Scientist: A phenylalanine in a loop near the N-terminus stands out at this site on our target, a bacterial DinB-like domain-containing protein.

The target sequence is MNRPNEFEYAPDFQGYVDQVSENDIMAVLRGELDELDVLLAHVAPDKETFAYADGKWTIRQMIGHLIDGERVFGYRALCIARGEKQNLPGFDQNDYMLTAPYKHIELEDLLSELRLARLSNIAMLRSLDEEAWNRVGTANGNEITVRALAFIMGGHVRHHMNVLRERYLTNPSAA

The starting minibinder, 66 residues long, is SHPPKYTPAQMVKIRARFQRLNKKYLKIRTRYLKAKGDAKLSAELERQLAKVEAKLAAVLKKIREN

The predicted pose of the binder on its target:
Amino acid sequence: MNRPNEFEYAPDFQGYVDQVSENDIMAVLRGELDELDVLLAHVAPDKETFAYADGKWTIRQMIGHLIDGERVFGYRALCIARGEKQNLPGFDQNDYMLTAPYKHIELEDLLSELRLARLSNIAMLRSLDEEAWNRVGTANGNEITVRALAFIMGGHVRHHMNVLRERYLTNPSAA
Amino acid sequence: SHPPKYTPAQMVKIRARFQRLNKKYLKIRTRYLKAKGDAKLSAELERQLAKVEAKLAAVLKKIREN
């Protein structure tokens, strides 16, 4: 599987696509669940509700955002793979978080939900032929390929794993 | 961080140009991928892709500089 070229997605997604240098996106999508489980395996209960600054998400909310993204990107990939011609809706991650229940859901349950959402998307993507992977649709006013959406799914989770490592799970004063 | 190179109004126009060119590019790309085995059509579509790619690269550079 080749990586998407830079014209297969809106420039707003460049940061996510850049996180995935591999060509085998299916291996990346599968491996990320185990990487995330390892990353968060020993988060203390008080760390699950930690935000590194005012106005930032807690770890629970961060994982909830990954779940929302997985469902939105998966829905777009499905629709476009099926030849959907309509402009698919955008979403505002902050607006979604305002009504989301994630701060009240334990991290273990959120990780289980994310795994199920990712496995569902992996199964859908694995069923597609080459023509479907190359198919173009419109989301939030921008043209995008199914291939680009798969790489965005992978890069989006990687981006947030880096944020977790750098801002939430680094504790120099805890030593 | 540095200040943006383009104003919000300028960026609206630049992004609108990107969207138009990107739609054109991806339509031609779809035709190119389906033209497999037709050497004459494939060569013509490659020329058309190269022209739109040059314009897209210039617009994308402006977006990235901001």

How do they meet?

Colleague: Two binder helices lie against that loop, which carries target Phe7, Glu6 and Glu8, and also reach Pro11 and the strand residues around Glu143. Every structure here, and every gain, loss or tie, is a computational estimate. Each mutant is compared with the parent, the best design so far.

Scientist: What happens with binder Gln19 to Ile plus Leu26 to Ala?

Colleague: That mutant ranks far lower, with no reliable pose. In the parent's first helix, Gln19 hydrogen-bonds to target Asn142, and Leu26 rests against target Glu8, Val136 and Glu143. Isoleucine cannot make that bond and alanine fills less space, so either could be responsible.

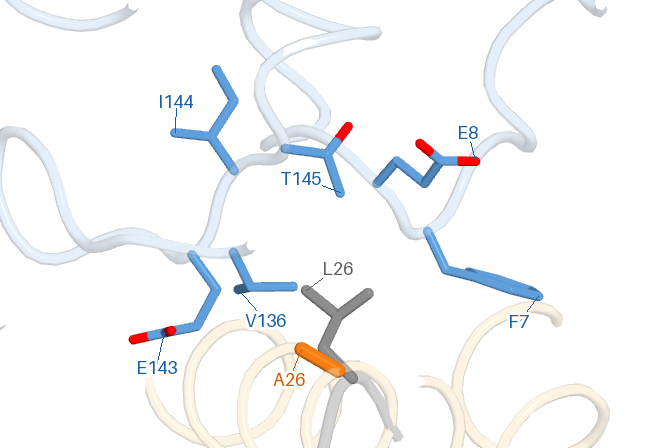
Leu26 to Ala on the parent's pose near target Glu8, Val136 and Glu143, with the old side chain gray, the new one orange and target residues blue. Here and below, any dashes link polar atoms that lie close in one sampled model; the text goes by what most predictions agree on, which may be fewer bonds.

Scientist: And Phe18 to Gly?

Colleague: Far lower, and the binder cannot be placed confidently. The phenylalanine ring packs against target Pro11. Glycine removes that surface and tends to destabilize helices, and both effects may contribute.

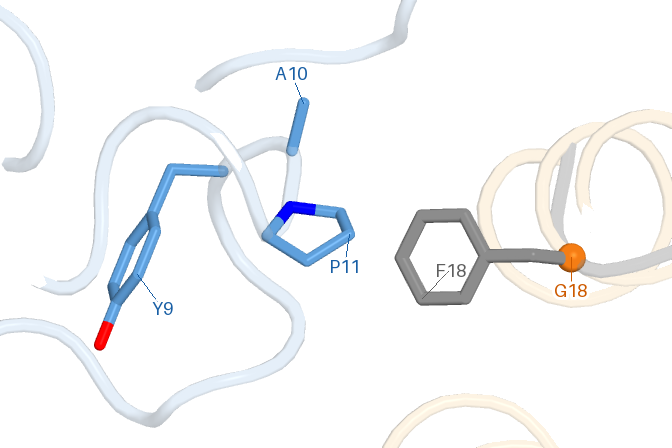
Phe18 to Gly on the parent's pose, beside target Tyr9, Ala10 and Pro11.

Scientist: How about Asn22 to Thr with Tyr25 to Phe?

Colleague: The pair ranks much lower and leaves the docking uncertain. Binder Asn22 only grazes target Phe7 and Glu143, while Tyr25 lies against Phe7 and hydrogen-bonds to target Asn5. Phenylalanine lacks the hydroxyl, and branched threonine suits helices poorly, but their effects cannot be separated.

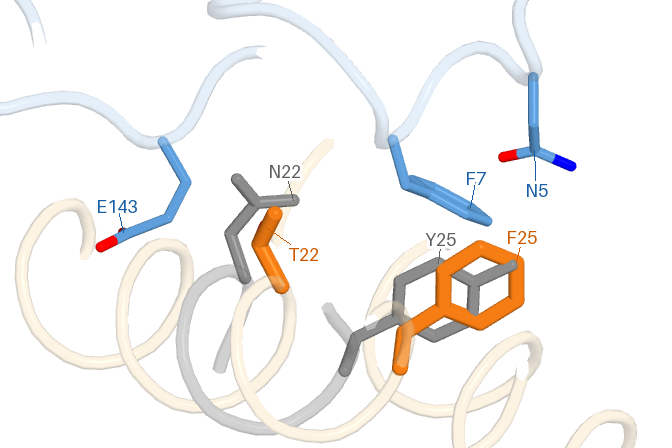
Asn22 to Thr and Tyr25 to Phe, with target Asn5, Phe7 and Glu143.

Scientist: What about Asn22 to Lys alone?

Colleague: It ranks lower. Lysine reaches farther, hydrogen-bonding to the backbone of target Tyr9 and Glu143 and packing against Glu143, and binder Phe18 picks up Phe7. However, binder Arg15 loses its salt bridge to Asp12, Leu60 leaves Glu6, and Ile63 leaves Pro11. The local gain seems to cost fit elsewhere.

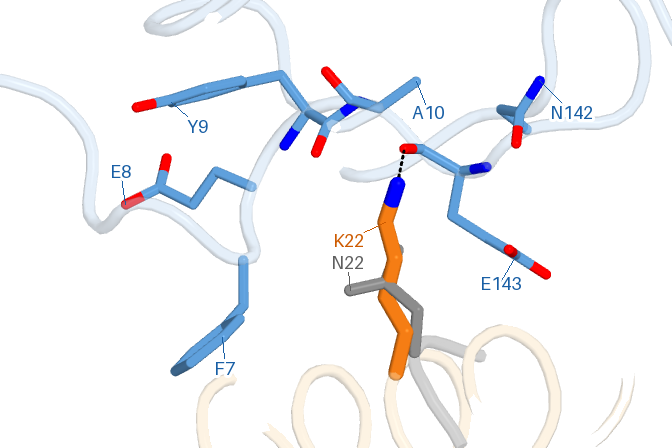
Asn22 to Lys among target Phe7, Tyr9 and Glu143.

Scientist: Suppose we change Arg29 to Ser.

Colleague: The ranking drops sharply, and no convincing pose emerges. Binder Arg29 lies along target Glu8 and forms a salt bridge with it, though the like charge of target Arg147 is close. Serine is probably too short to reach the target usefully.

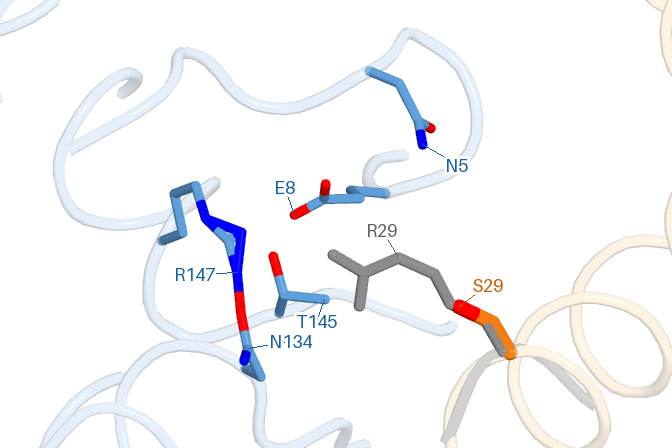
Arg29 to Ser near target Glu8 and Arg147.

Scientist: And Phe18 to Met together with Leu26 to Ile?

Colleague: This ranks far below the parent, without a dependable pose. Both replacements stay hydrophobic, but methionine offers target Pro11 no flat ring, and isoleucine changes the shape presented to Glu8, Val136 and Glu143. Shape may matter at either position or both.

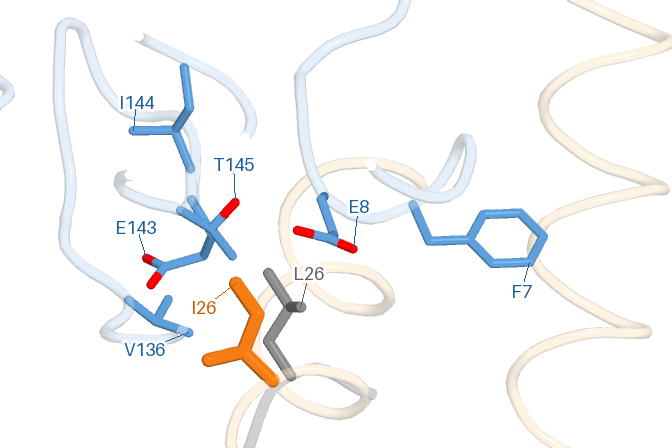
Leu26 to Ile on the parent's pose, facing target Glu8, Val136 and Glu143.

Scientist: In the second helix, what does Arg64 to Tyr do?

Colleague: It ranks far lower, and the binder's placement becomes unclear. Arg64 makes a salt bridge with target Glu6 and a hydrogen bond to target Gln14. A rigid, neutral tyrosine cannot supply the charge pairing, which may explain the loss.

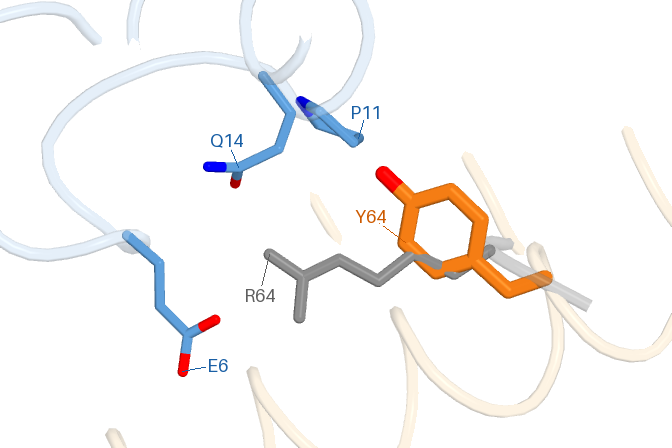
Arg64 to Tyr on the parent's pose, with target Glu6, Pro11 and Gln14.

Scientist: What about Arg29 to Gln?

Colleague: That ranks about level, so the parent stays. Glutamine gives up the Glu8 contacts and hydrogen-bonds to target Asn5, while binder Tyr25 loses its own bond to Asn5 and Asn22 gains one to the Phe7 backbone. The salt bridge therefore looks dispensable, provided the side chain is long enough to find another partner, as serine presumably is not.

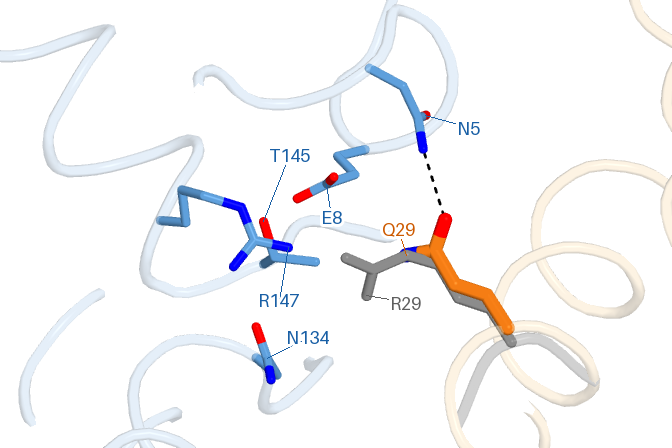
Arg29 to Gln near target Asn5, Glu8 and Arg147.

Scientist: How does Leu26 to Tyr with Ala57 to Leu fare?

Colleague: Much lower, with no trustworthy arrangement of the chains. Binder Leu26 already touches target Val136 and its neighbors, and Ala57, in the second helix, just brushes Phe7. Either larger side chain could crowd the interface.

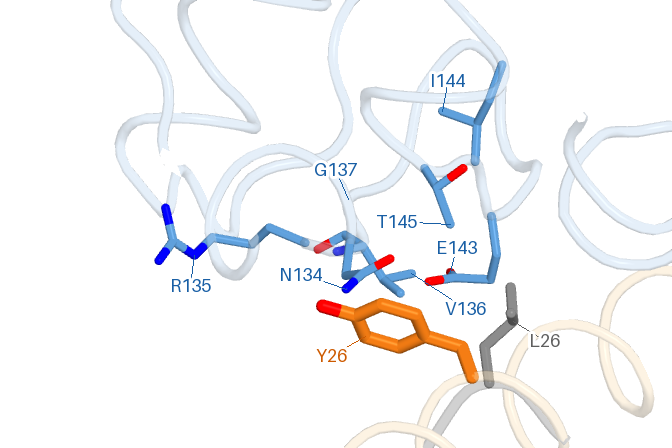
Leu26 to Tyr on the parent's pose, beside target Val136, Gly137 and Glu143.

Scientist: And Leu33 to Lys?

Colleague: The mutant falls far lower and has no well-defined pose. Binder Leu33 packs against target Asn134. Lysine puts a charge where there was a compact nonpolar group, though that modest contact hardly explains so large a drop.

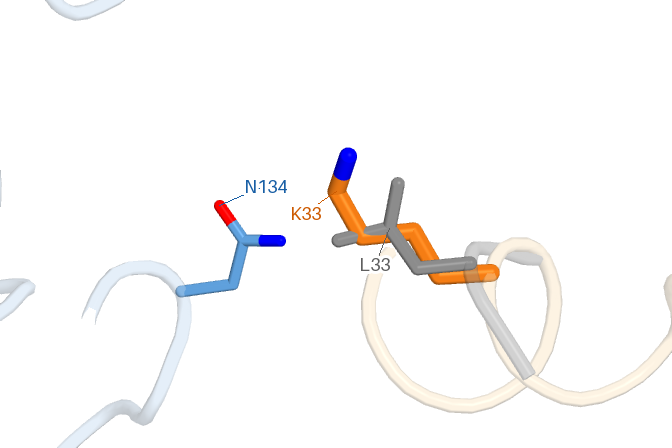
Leu33 to Lys beside target Asn134.

Scientist: What about Arg15 to Tyr with Ala57 to Ser?

Colleague: This ranks higher and becomes the parent. Binder Arg15 has a salt bridge to target Asp12, whereas tyrosine hydrogen-bonds to Asp12 and also packs against Pro11. Ser57, like alanine, only skims Phe7. A ring against proline is a plausible source of the gain, but neither replacement appears alone, so the credit stays with the pair.

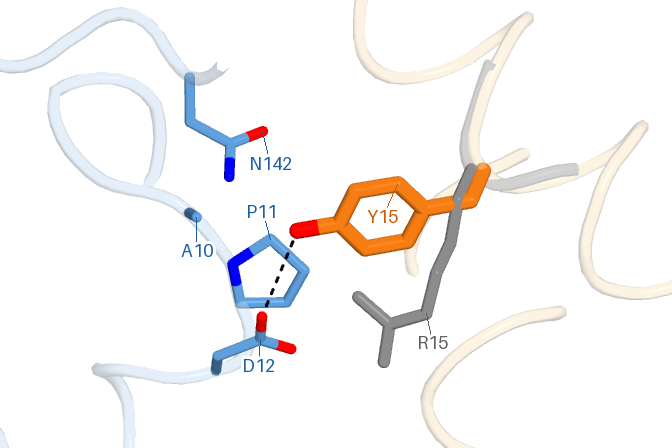
Arg15 to Tyr with target Pro11 and Asp12.

Scientist: On that parent, what does Asn22 to Gln give?

Colleague: A higher ranking, so Gln22 is carried forward alongside Tyr15 and Ser57. Where asparagine hardly makes contact, glutamine hydrogen-bonds to the backbone of target Phe7 and Glu143 and packs against Glu143, although binder Leu26 lets go of Glu143. One extra methylene apparently lets the amide bridge the target's loop and strand.

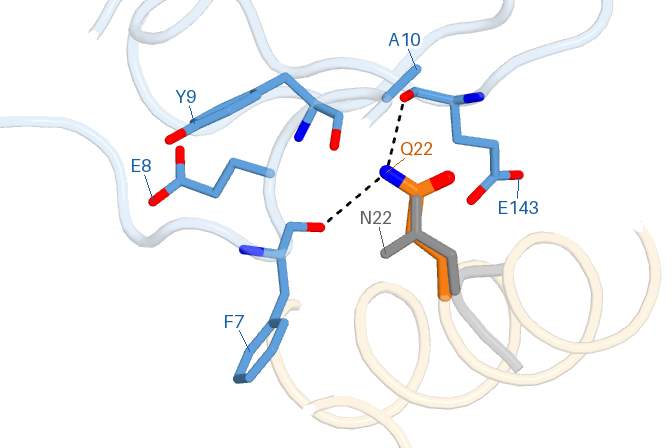
Asn22 to Gln with target Phe7 and Glu143.

Scientist: And Gln22 to Arg?

Colleague: Lower than the parent. Arginine keeps those backbone bonds, adds one to target Tyr9, and packs against Tyr9 instead of Glu143. Binder Leu26 regains Glu143 and Phe18 trades Ala10 for Phe7, but Leu60 loses both Glu6 and Phe7. As with lysine, a long, charged side chain here seems to disturb the second helix's packing.

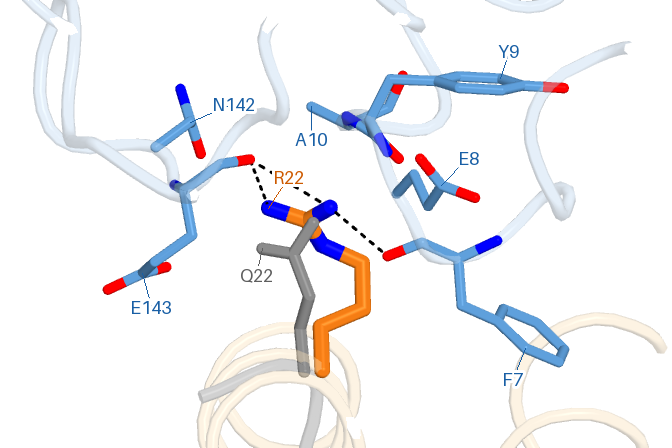
Gln22 to Arg among target Phe7, Tyr9 and Glu143.

Scientist: What of Tyr15 to Leu with Tyr25 to Met?

Colleague: Together they rank far lower. Leu15 makes no lasting target contact, giving up Pro11 and Asp12, and binder Phe18 loses Ala10. Met25 still packs against Phe7, as the tyrosine does. The contacts point toward position 15, but methionine may share the blame.

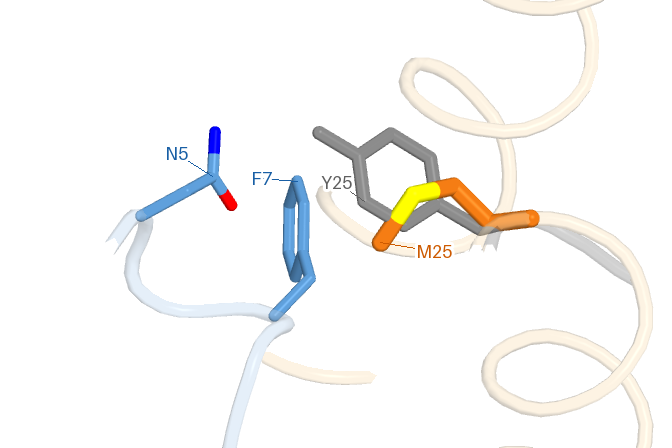
Tyr25 to Met near target Asn5 and Phe7.

Scientist: And Gln22 to Val with Glu53 to Leu?

Colleague: The ranking is much lower, and the pose is unresolved. Valine's side chain cannot make glutamine's hydrogen bonds to the target backbone. In the second helix, leucine changes the shape and charge of a residue that packs against target Phe7. Either could matter.

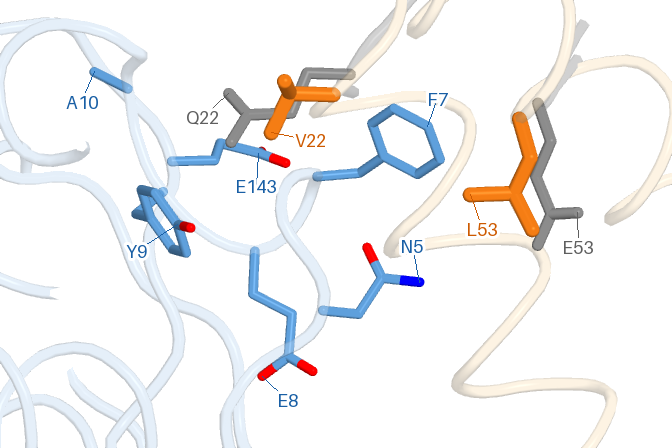
Gln22 to Val and Glu53 to Leu on the parent's pose, near target Phe7 and Glu143.

Scientist: Which design comes out best overall?

Colleague: The one carrying Arg15 to Tyr, Asn22 to Gln and Ala57 to Ser. It ranks far higher than the start, and its predicted interface is confident.

Its sequence is SHPPKYTPAQMVKIYARFQRLQKKYLKIRTRYLKAKGDAKLSAELERQLAKVEAKLSAVLKKIREN

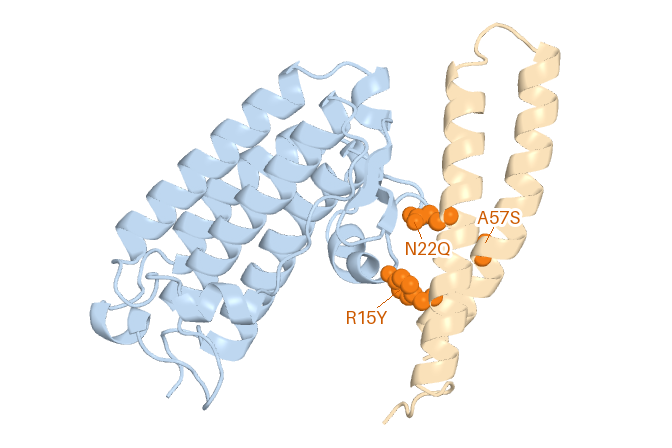
The whole final complex, with the target pale blue, the binder pale orange and side chains that differ from the start as orange spheres.

Scientist: So what does this target want from a binder?

Colleague: The predictions favor close packing around target Phe7 and Pro11. Binder Tyr25, Glu53, Leu56 and Leu60 surround Phe7, while Tyr15, Phe18, Leu60 and Ile63 cover Pro11. They also favor a neutral, mid-length amide at binder position 22 to reach the target backbone, Arg64 facing target Glu6, and leucine at 33. Position 29 accepts arginine or glutamine. Gln19 and Leu26 look worth keeping, although the evidence for them, like that for both tyrosines, comes only from paired replacements.

The predictions argue against glycine at 18, serine at 29, lysine at 33 and tyrosine at 64. They also disfavor lysine or arginine at 22, where extra hydrogen bonds come with lost packing elsewhere.